The target is a DUF695 domain-containing protein from Gammaproteobacteria.

Target sequence: MTTTPEADIHFTATGEEDGKTLLFRSLRKIPEGSNPADYPYLVTIFWPYVAVDDGGMPDADTNEDQIEFEEAISHLDSKGTGHLMLVVTGNGSKEWNWYVADVNSWMEQLNTALSERAEFPIEIENCQQPDWSLYHDFISGVEGINQPIS

Starting binder sequence: MSDEFDKVKEVILKTKEDVIEFVREYYDEPFDELHLNEFRRILESIPKDEDILVELWENPETGVRAAIVYPGPEGKEEGIYLVIFISFFRR

Predicted starting complex, target first:
């Protein structure tokens, strides 16, 4: 791991939507040396689950499976391929929001990474978003939280 | 730091497990097991042989609490491993 000041800084936070808690994990800034224009496609992976209670969170077994899934594809988070920018958990769904350079190439690598594993209950959508507005809108919404490290 | 956050405590810890326990104990109930699991994923990048500096901050106007994890006291100027925000609300 690099210890330089420009290292990719992650953060976690809790929020609320319609009275239910959401758990966020995100990068504070665009990855060092990356240009959003080179990653113009937003790929969102959804994992719907049955919440353990009225809090809307997954049970421990589901959470462990979600960790295994993310670890299996973590190598796709690399310069030239794609960047995982925002993960949202809550209200019966976990979402991984990726910005990728090329959807077809990224999907082929994803399928390869998952090819010898048990099937994960995921749904995948994509769209063009060269301005990264989903990420920027999220960061704007948490502006007060980022002040301690700026 | 920001003029809107007050540093309320700092501690030097030896292990990732100590960091998790420290944050859990200080921020009690809002810091459930799922938040800890997301936290653990990021902590995996911390070197095993390095003391870990944890600062606790609070914004008295918003109630937002933050834990900032650094690569040790001597490494603080080199960067930040992780920031944890607790008691955050969004419409």

All structures and outcomes described here were computed, and none rests on a binding measurement.

Design 1, L34I+F39N+A66P, came out far ahead of the starting binder in the prediction. In the binder's second helix, I34 kept leucine's contacts with target M57, P58 and N63. F39 had lacked a steady partner, whereas the smaller, polar N39 hydrogen-bonded to target T12. In the third strand, P66 gave up alanine's marginal contact with target P148. The new hydrogen bond was a plausible contributor, but the pose also shifted and no substitution was tested alone. This became the running best.

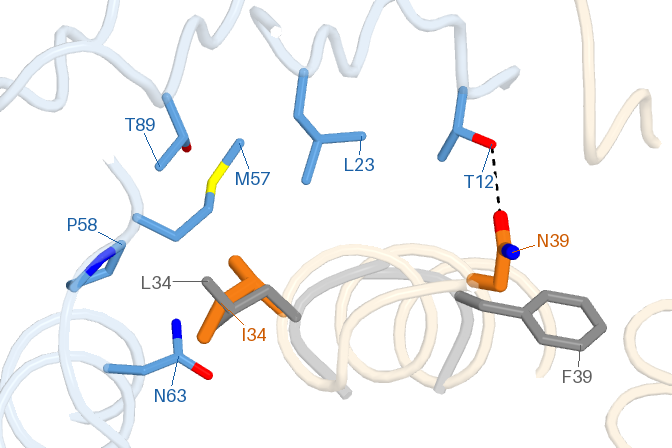
L34I and F39N near target T12, L23, M57, P58 and N63, with old side chains gray, new ones orange and target residues blue. Here and below, any dashes link polar atoms that lie close in one sampled model; a bond that most other predictions lack is treated as absent in the text.

Design 2 added Y81I+V83A, and the modelled interface improved. The aliphatic loop residue I81 kept tyrosine's contact with target I9 and also reached I149. In the fourth strand, A83 lost valine's backbone hydrogen bond to target H10 and its packing on F11. Binder I84 took over both and also packed on target I9, suggesting that the strand had slid into a more favorable register. Both substitutions were carried into the running best.

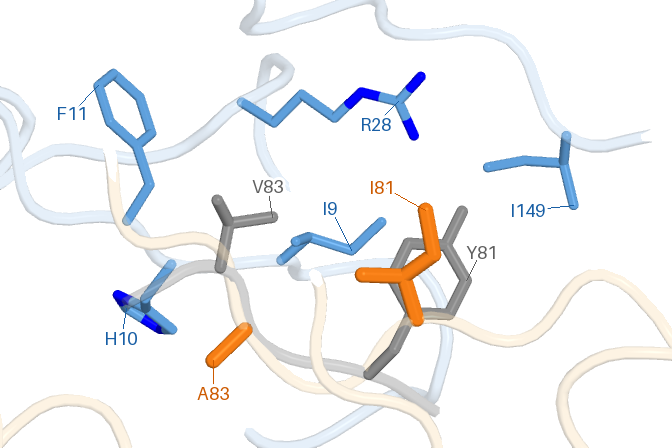
Y81I and V83A with target I9, H10, F11, R28 and I149.

With N39Y+T62Y+P66T in design 3, computed binding went down sharply. Y39 rested against target T12 without asparagine's hydrogen bond. The loop residue T62 had hydrogen-bonded to target E143, but Y62 lay on I145 instead, and binder N59 lost its own bond to E143 as the pose moved. T66 gained a hydrogen bond to target N146, apparently too little compensation for the polar contacts lost.

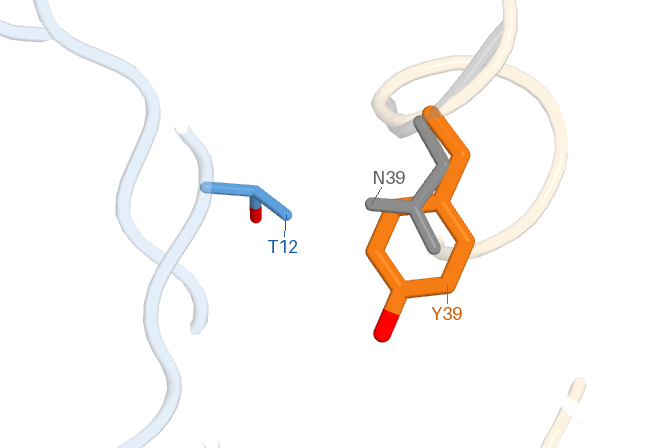
N39Y beside target T12.

Design 4, M1Q+V64I, fell behind the running best in the prediction. Neither residue at position 1 engaged the target steadily, and the loop residue I64 packed on target E143 as valine had. Elsewhere, binder I81 left target I149 and binder F88 stopped packing on T14, while binder F89 gained contacts. The substituted residues' own contacts did not explain the decline.

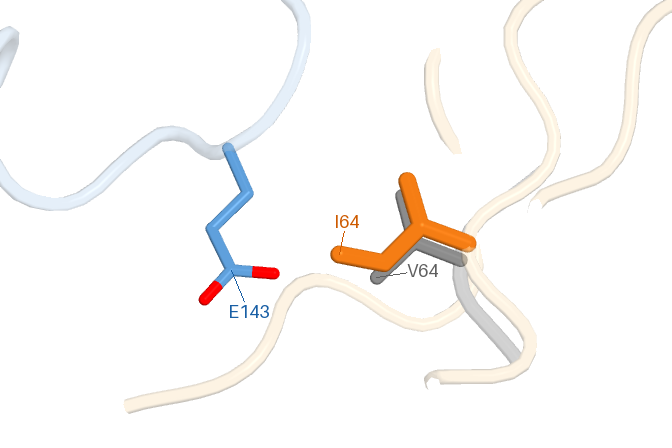
V64I next to target E143.

The modelled interface deteriorated greatly in design 5, S2R+I81L+F88L. Position 2 stayed clear of the target. L81 still reached target I9 and I149, although binder I84 lost its packing on I9. In the terminal loop, F88 had lain on target T14 and G15 and formed a backbone-mediated hydrogen bond with T14, which L88 only grazed. Losing the ring's broad surface may have loosened this end.

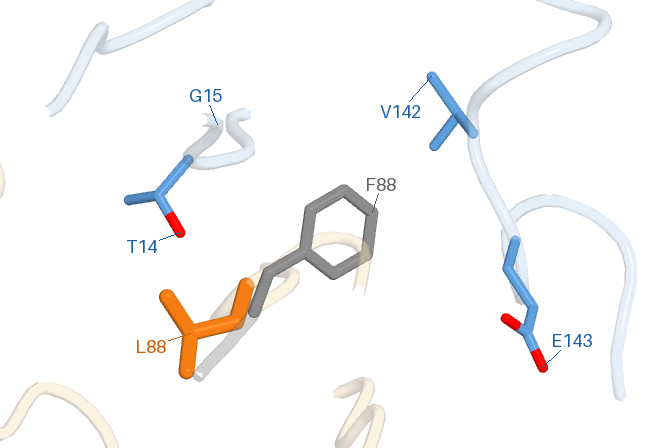
F88L with target T14, G15, V142 and E143.

Design 6, V64L+G79L+I80A, was predicted to be damaging. L64 lost valine's contact with target E143, and nearby binder T62 lost its hydrogen bond to the same glutamate. In another loop, L79 found target A7 and A80 brushed I9, where neither old residue had made steady contact, but binder I84 came off I9. The peripheral gains seemed not to offset these losses.

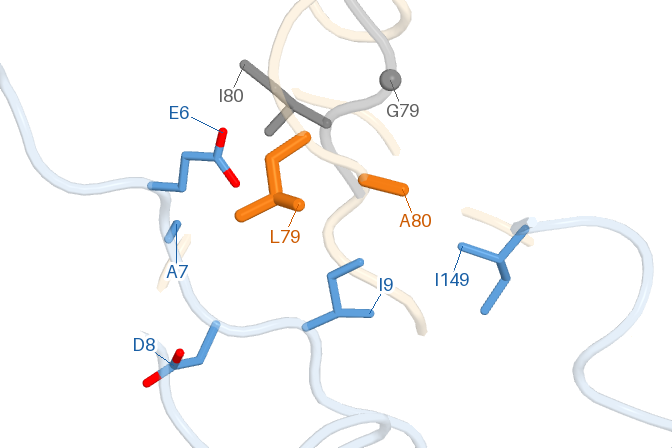
G79L and I80A near target E6, A7, D8, I9 and I149, with the old binder laid onto the new pose.

R41P+I86L put design 7 far behind in the prediction, with no reliable binding pose. In the second helix, R41 had formed salt bridges with target E70 and E71. In the fourth strand, I86 had paired through its backbone with target T12 and T14 while packing on A13 and I145. Proline removes the charge and disrupts helices, and leucine favors strands less than isoleucine does, so either could have contributed.

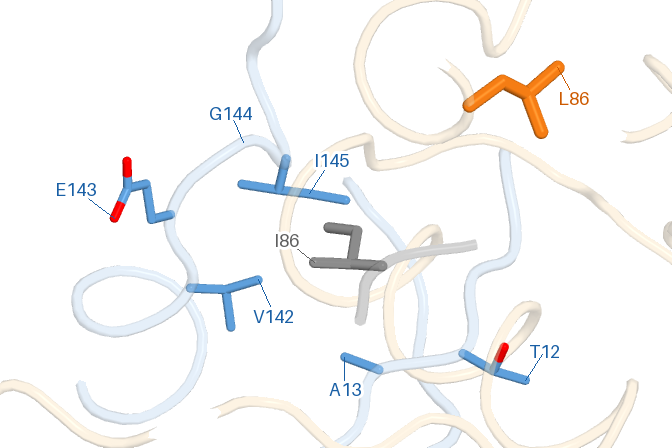
I86L near target T12, A13 and V142 to I145, with the variant laid onto the earlier design's pose.

In design 8, F5T+H35M+T62L, computed binding dropped steeply and the binder adopted a different pose. F5, near the binder's N-terminus, had covered target E143, G144 and Q147, whereas T5 had no lasting partner. The helix residue M35 retained histidine's contact with target L23. L62, lacking a hydroxyl, lost the hydrogen bond and packing with target E143. The rearrangement made individual effects hard to separate.

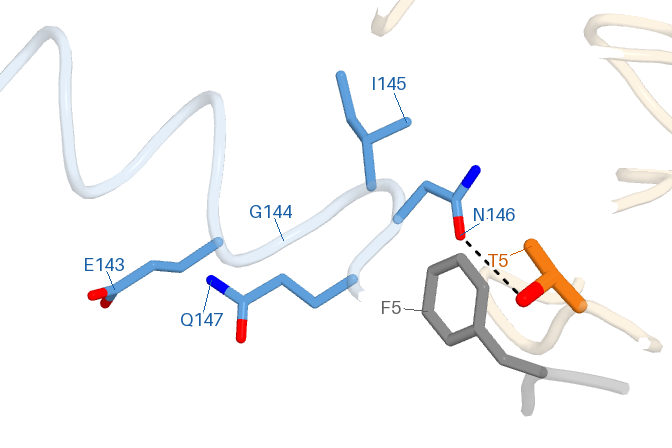
F5T beside target E143 to Q147.

Design 9, R41K+T62P+R90A, was predicted to be severely damaging and yielded no dependable pose. Lysine kept the charge at position 41, but lacks the reach and hydrogen-bonding capacity of the arginine that had bridged target E70 and E71. P62 removed the hydroxyl available to target E143. R90 had only skimmed target E16, making its replacement a less likely cause.

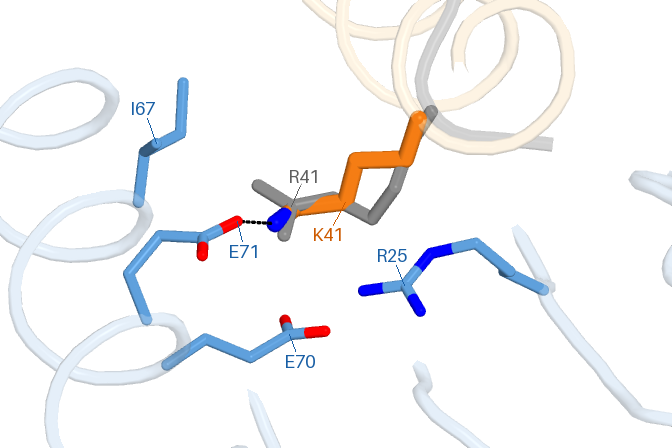
R41K with target R25, I67, E70 and E71.

For design 10, R41D+I84D+F85H, the modelled interface deteriorated drastically, and the binder could not be placed with confidence. D41 put a negative charge at the position that had faced target E70 and E71. D84 put another where isoleucine had packed on the hydrophobic target residues I9, F11 and I145. Both were plausible liabilities, while F85 had made only slight contact with target T12.

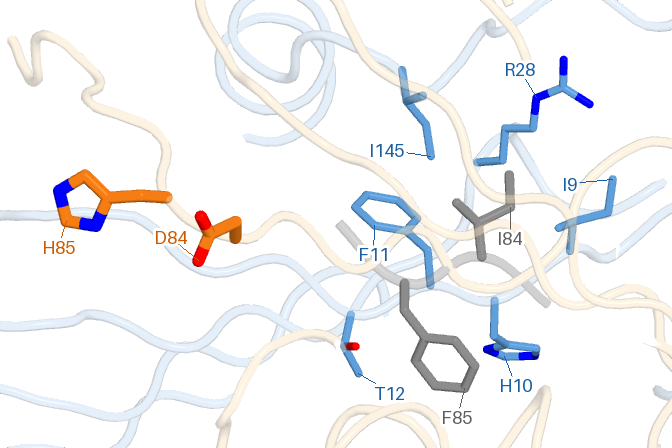
I84D and F85H near target I9 to T12, R28 and I145, with the variant laid onto the earlier design's pose.

Design 11, E38P+I86Y+R90Q, trailed the running best by a wide predicted margin. In the second helix, E38 had packed on target L23 and R25 and formed salt bridges with R25 and K94. P38 lost these and touched target H10 in a shifted pose. Y86 preserved the backbone pairing but exchanged target I145 for V142, and Q90 remained marginal. The lost charge pairing and a proline within the helix were likely costs.

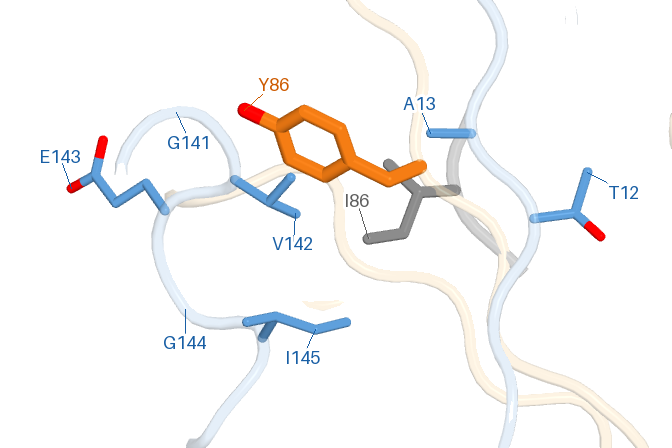
I86Y with target T12, A13 and G141 to I145.

Computed binding went down substantially with T62I+V64K in design 12. I62 is branched like threonine but has no hydroxyl, and it barely reached target E143. K64 lost valine's packing and formed no steady salt bridge with that glutamate, despite its opposite charge. The pose shifted, and binder R41 and I42 stopped packing on target E70 and R25, respectively.

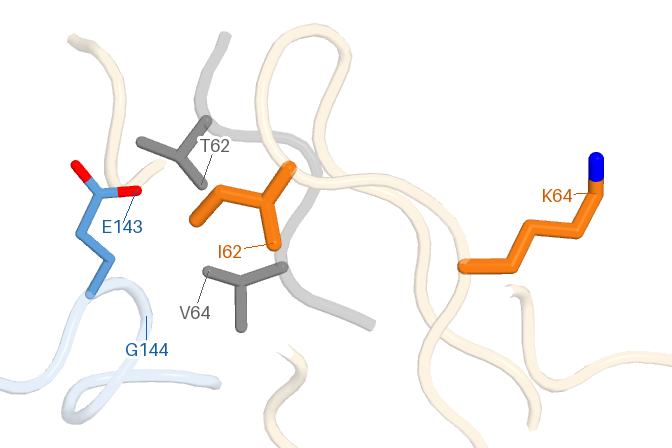
T62I and V64K near target E143 and G144, with the old binder laid onto the new pose.

Design 13, F85K+I86K+F88R, came out behind in the prediction. The three cationic residues hardly engaged the target. K86 lost isoleucine's backbone bonds to target T12 and T14 and its packing on A13 and I145, while R88 lost the contacts with T14 and G15. Binder I81 now paired with target T12, suggesting a displaced strand that preserved some pairing.

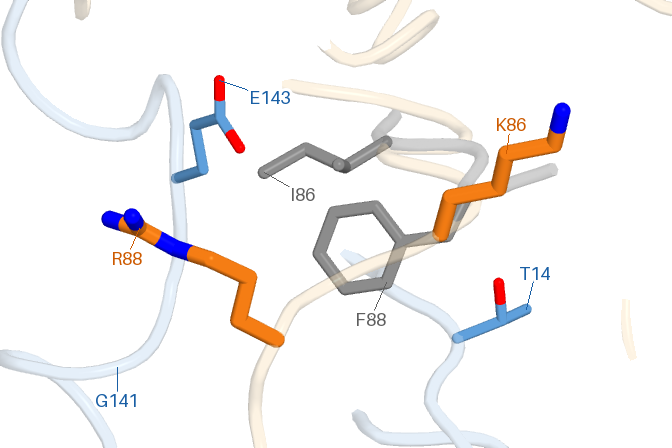
I86K and F88R near target T14, G141 and E143, with the old binder laid onto the new pose.

R41K+I84D+F88L, design 14, was predicted to be highly damaging and gave no trustworthy pose. It altered the arginine facing target E70 and E71, the isoleucine on I9, F11 and I145, and the ring on T14 and G15. Each substitution had appeared in an earlier unfavorable combination, so their shares remained unresolved.

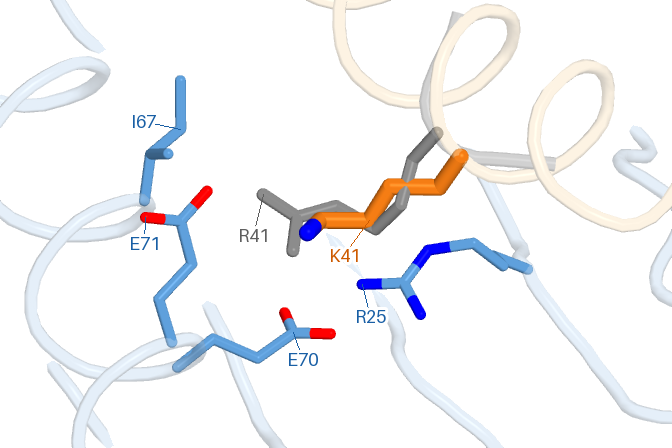
R41K alongside target R25, I67, E70 and E71.

Design 15, F5N+N37E, was predicted to be advantageous. N5 only brushed target G144 and Q147, where phenylalanine had packed, and the helix residue E37 was as peripheral as the asparagine it replaced. Elsewhere, binder H35 gained a hydrogen bond and packing with target T12, and binder I34 reached L23, although other packing was lost, including binder I84 on target F11. The benefit may therefore have been indirect, and the ring at position 5 appeared dispensable. This became the running best.

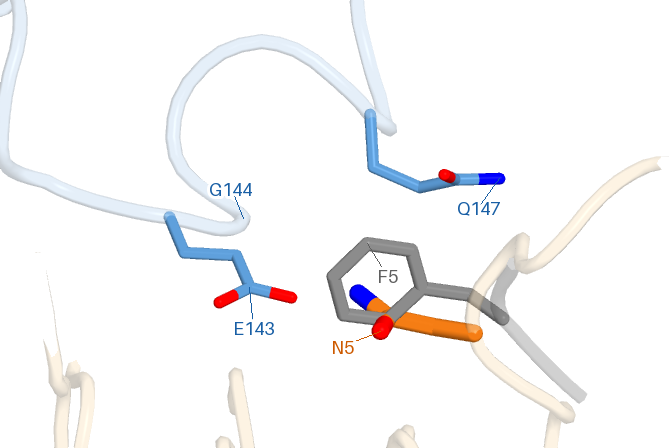
F5N with target E143, G144 and Q147.

The modelled interface deteriorated markedly in design 16, H35P+I81L. P35 kept target L23 but lost histidine's hydrogen bond to T12 and its packing on T12 and T14. Proline may also have distorted the helix, since binder I34 left target P58. L81 still touched target I9, but binder I84 lost that contact, as it had in design 5.

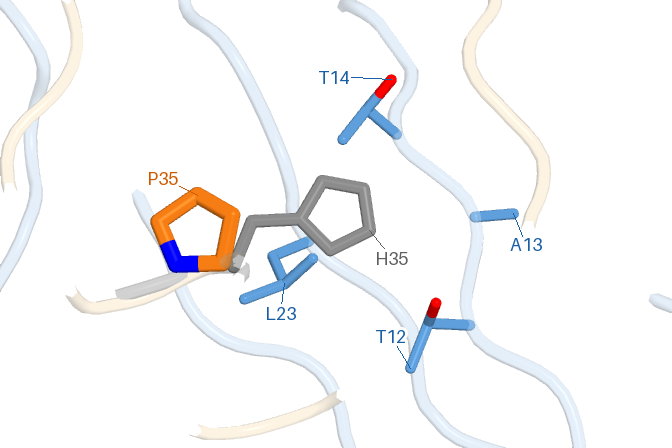
H35P with target T12, A13, T14 and L23.

Design 17, I80L+I84V, landed far behind in the prediction. L80 merely grazed target P5 and E6. V84 kept the backbone bonds to target H10 and T12 but, one carbon smaller, no longer packed on I9 or I145. Binder H35 also stopped packing on target T12. Strand pairing apparently needed the support of a side chain large enough to reach the hydrophobic patch.

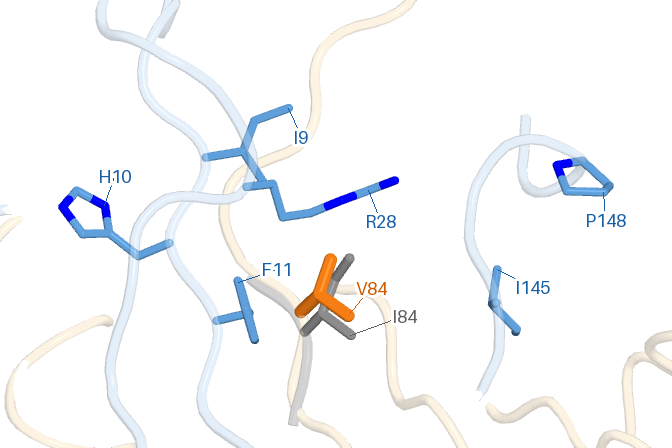
I84V with target I9, H10, F11, R28, I145 and P148.

Design 15 was the overall best, carrying F5N+L34I+N37E+F39N+A66P+Y81I+V83A. It came out far ahead of the starting binder in the prediction, with a confidently modelled interface.

Final binder sequence: MSDENDKVKEVILKTKEDVIEFVREYYDEPFDEIHLEENRRILESIPKDEDILVELWENPETGVRPAIVYPGPEGKEEGIILAIFISFFRR

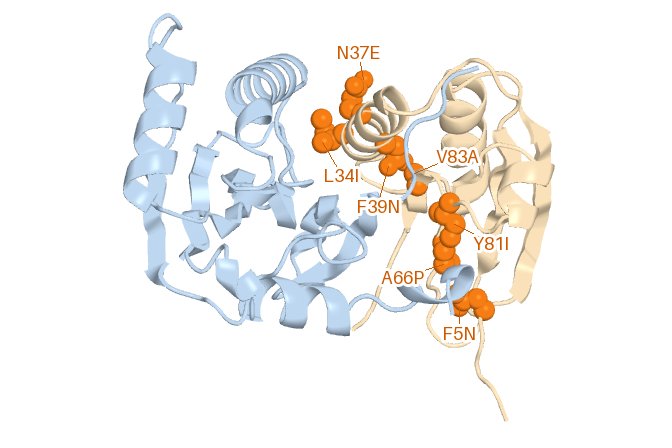
The whole final complex, with the target pale blue, the binder pale orange and side chains that differ from the start as orange spheres.

The predictions favor a binder that pairs a strand with target H10, T12 and T14, with isoleucines at binder positions 84 and 86 covering target I9, A13 and I145, and another at 81 against I9. Along the binder's helix, they favor hydrophobic I34 on target L23, M57 and P58, I42 on H10, F11 and R25, and polar H35 and N39 bonded to T12. They also favor complementary charges, with binder E38 facing target R25 and K94 and binder R41 facing E70. At target E143, the preferred arrangement is hydrogen bonding from binder N59 and T62, supported by a compact V64.

Because substitutions came in groups, the cautions are inferences. The predictions disfavor prolines at binder positions 35, 38 and 41, charges at 84 and 86, and loss of the threonine at 62 or the ring at 88. Even conservative exchanges, namely R41K, V64I, I81L, I84V and I86L, appeared only in designs with lower computed binding.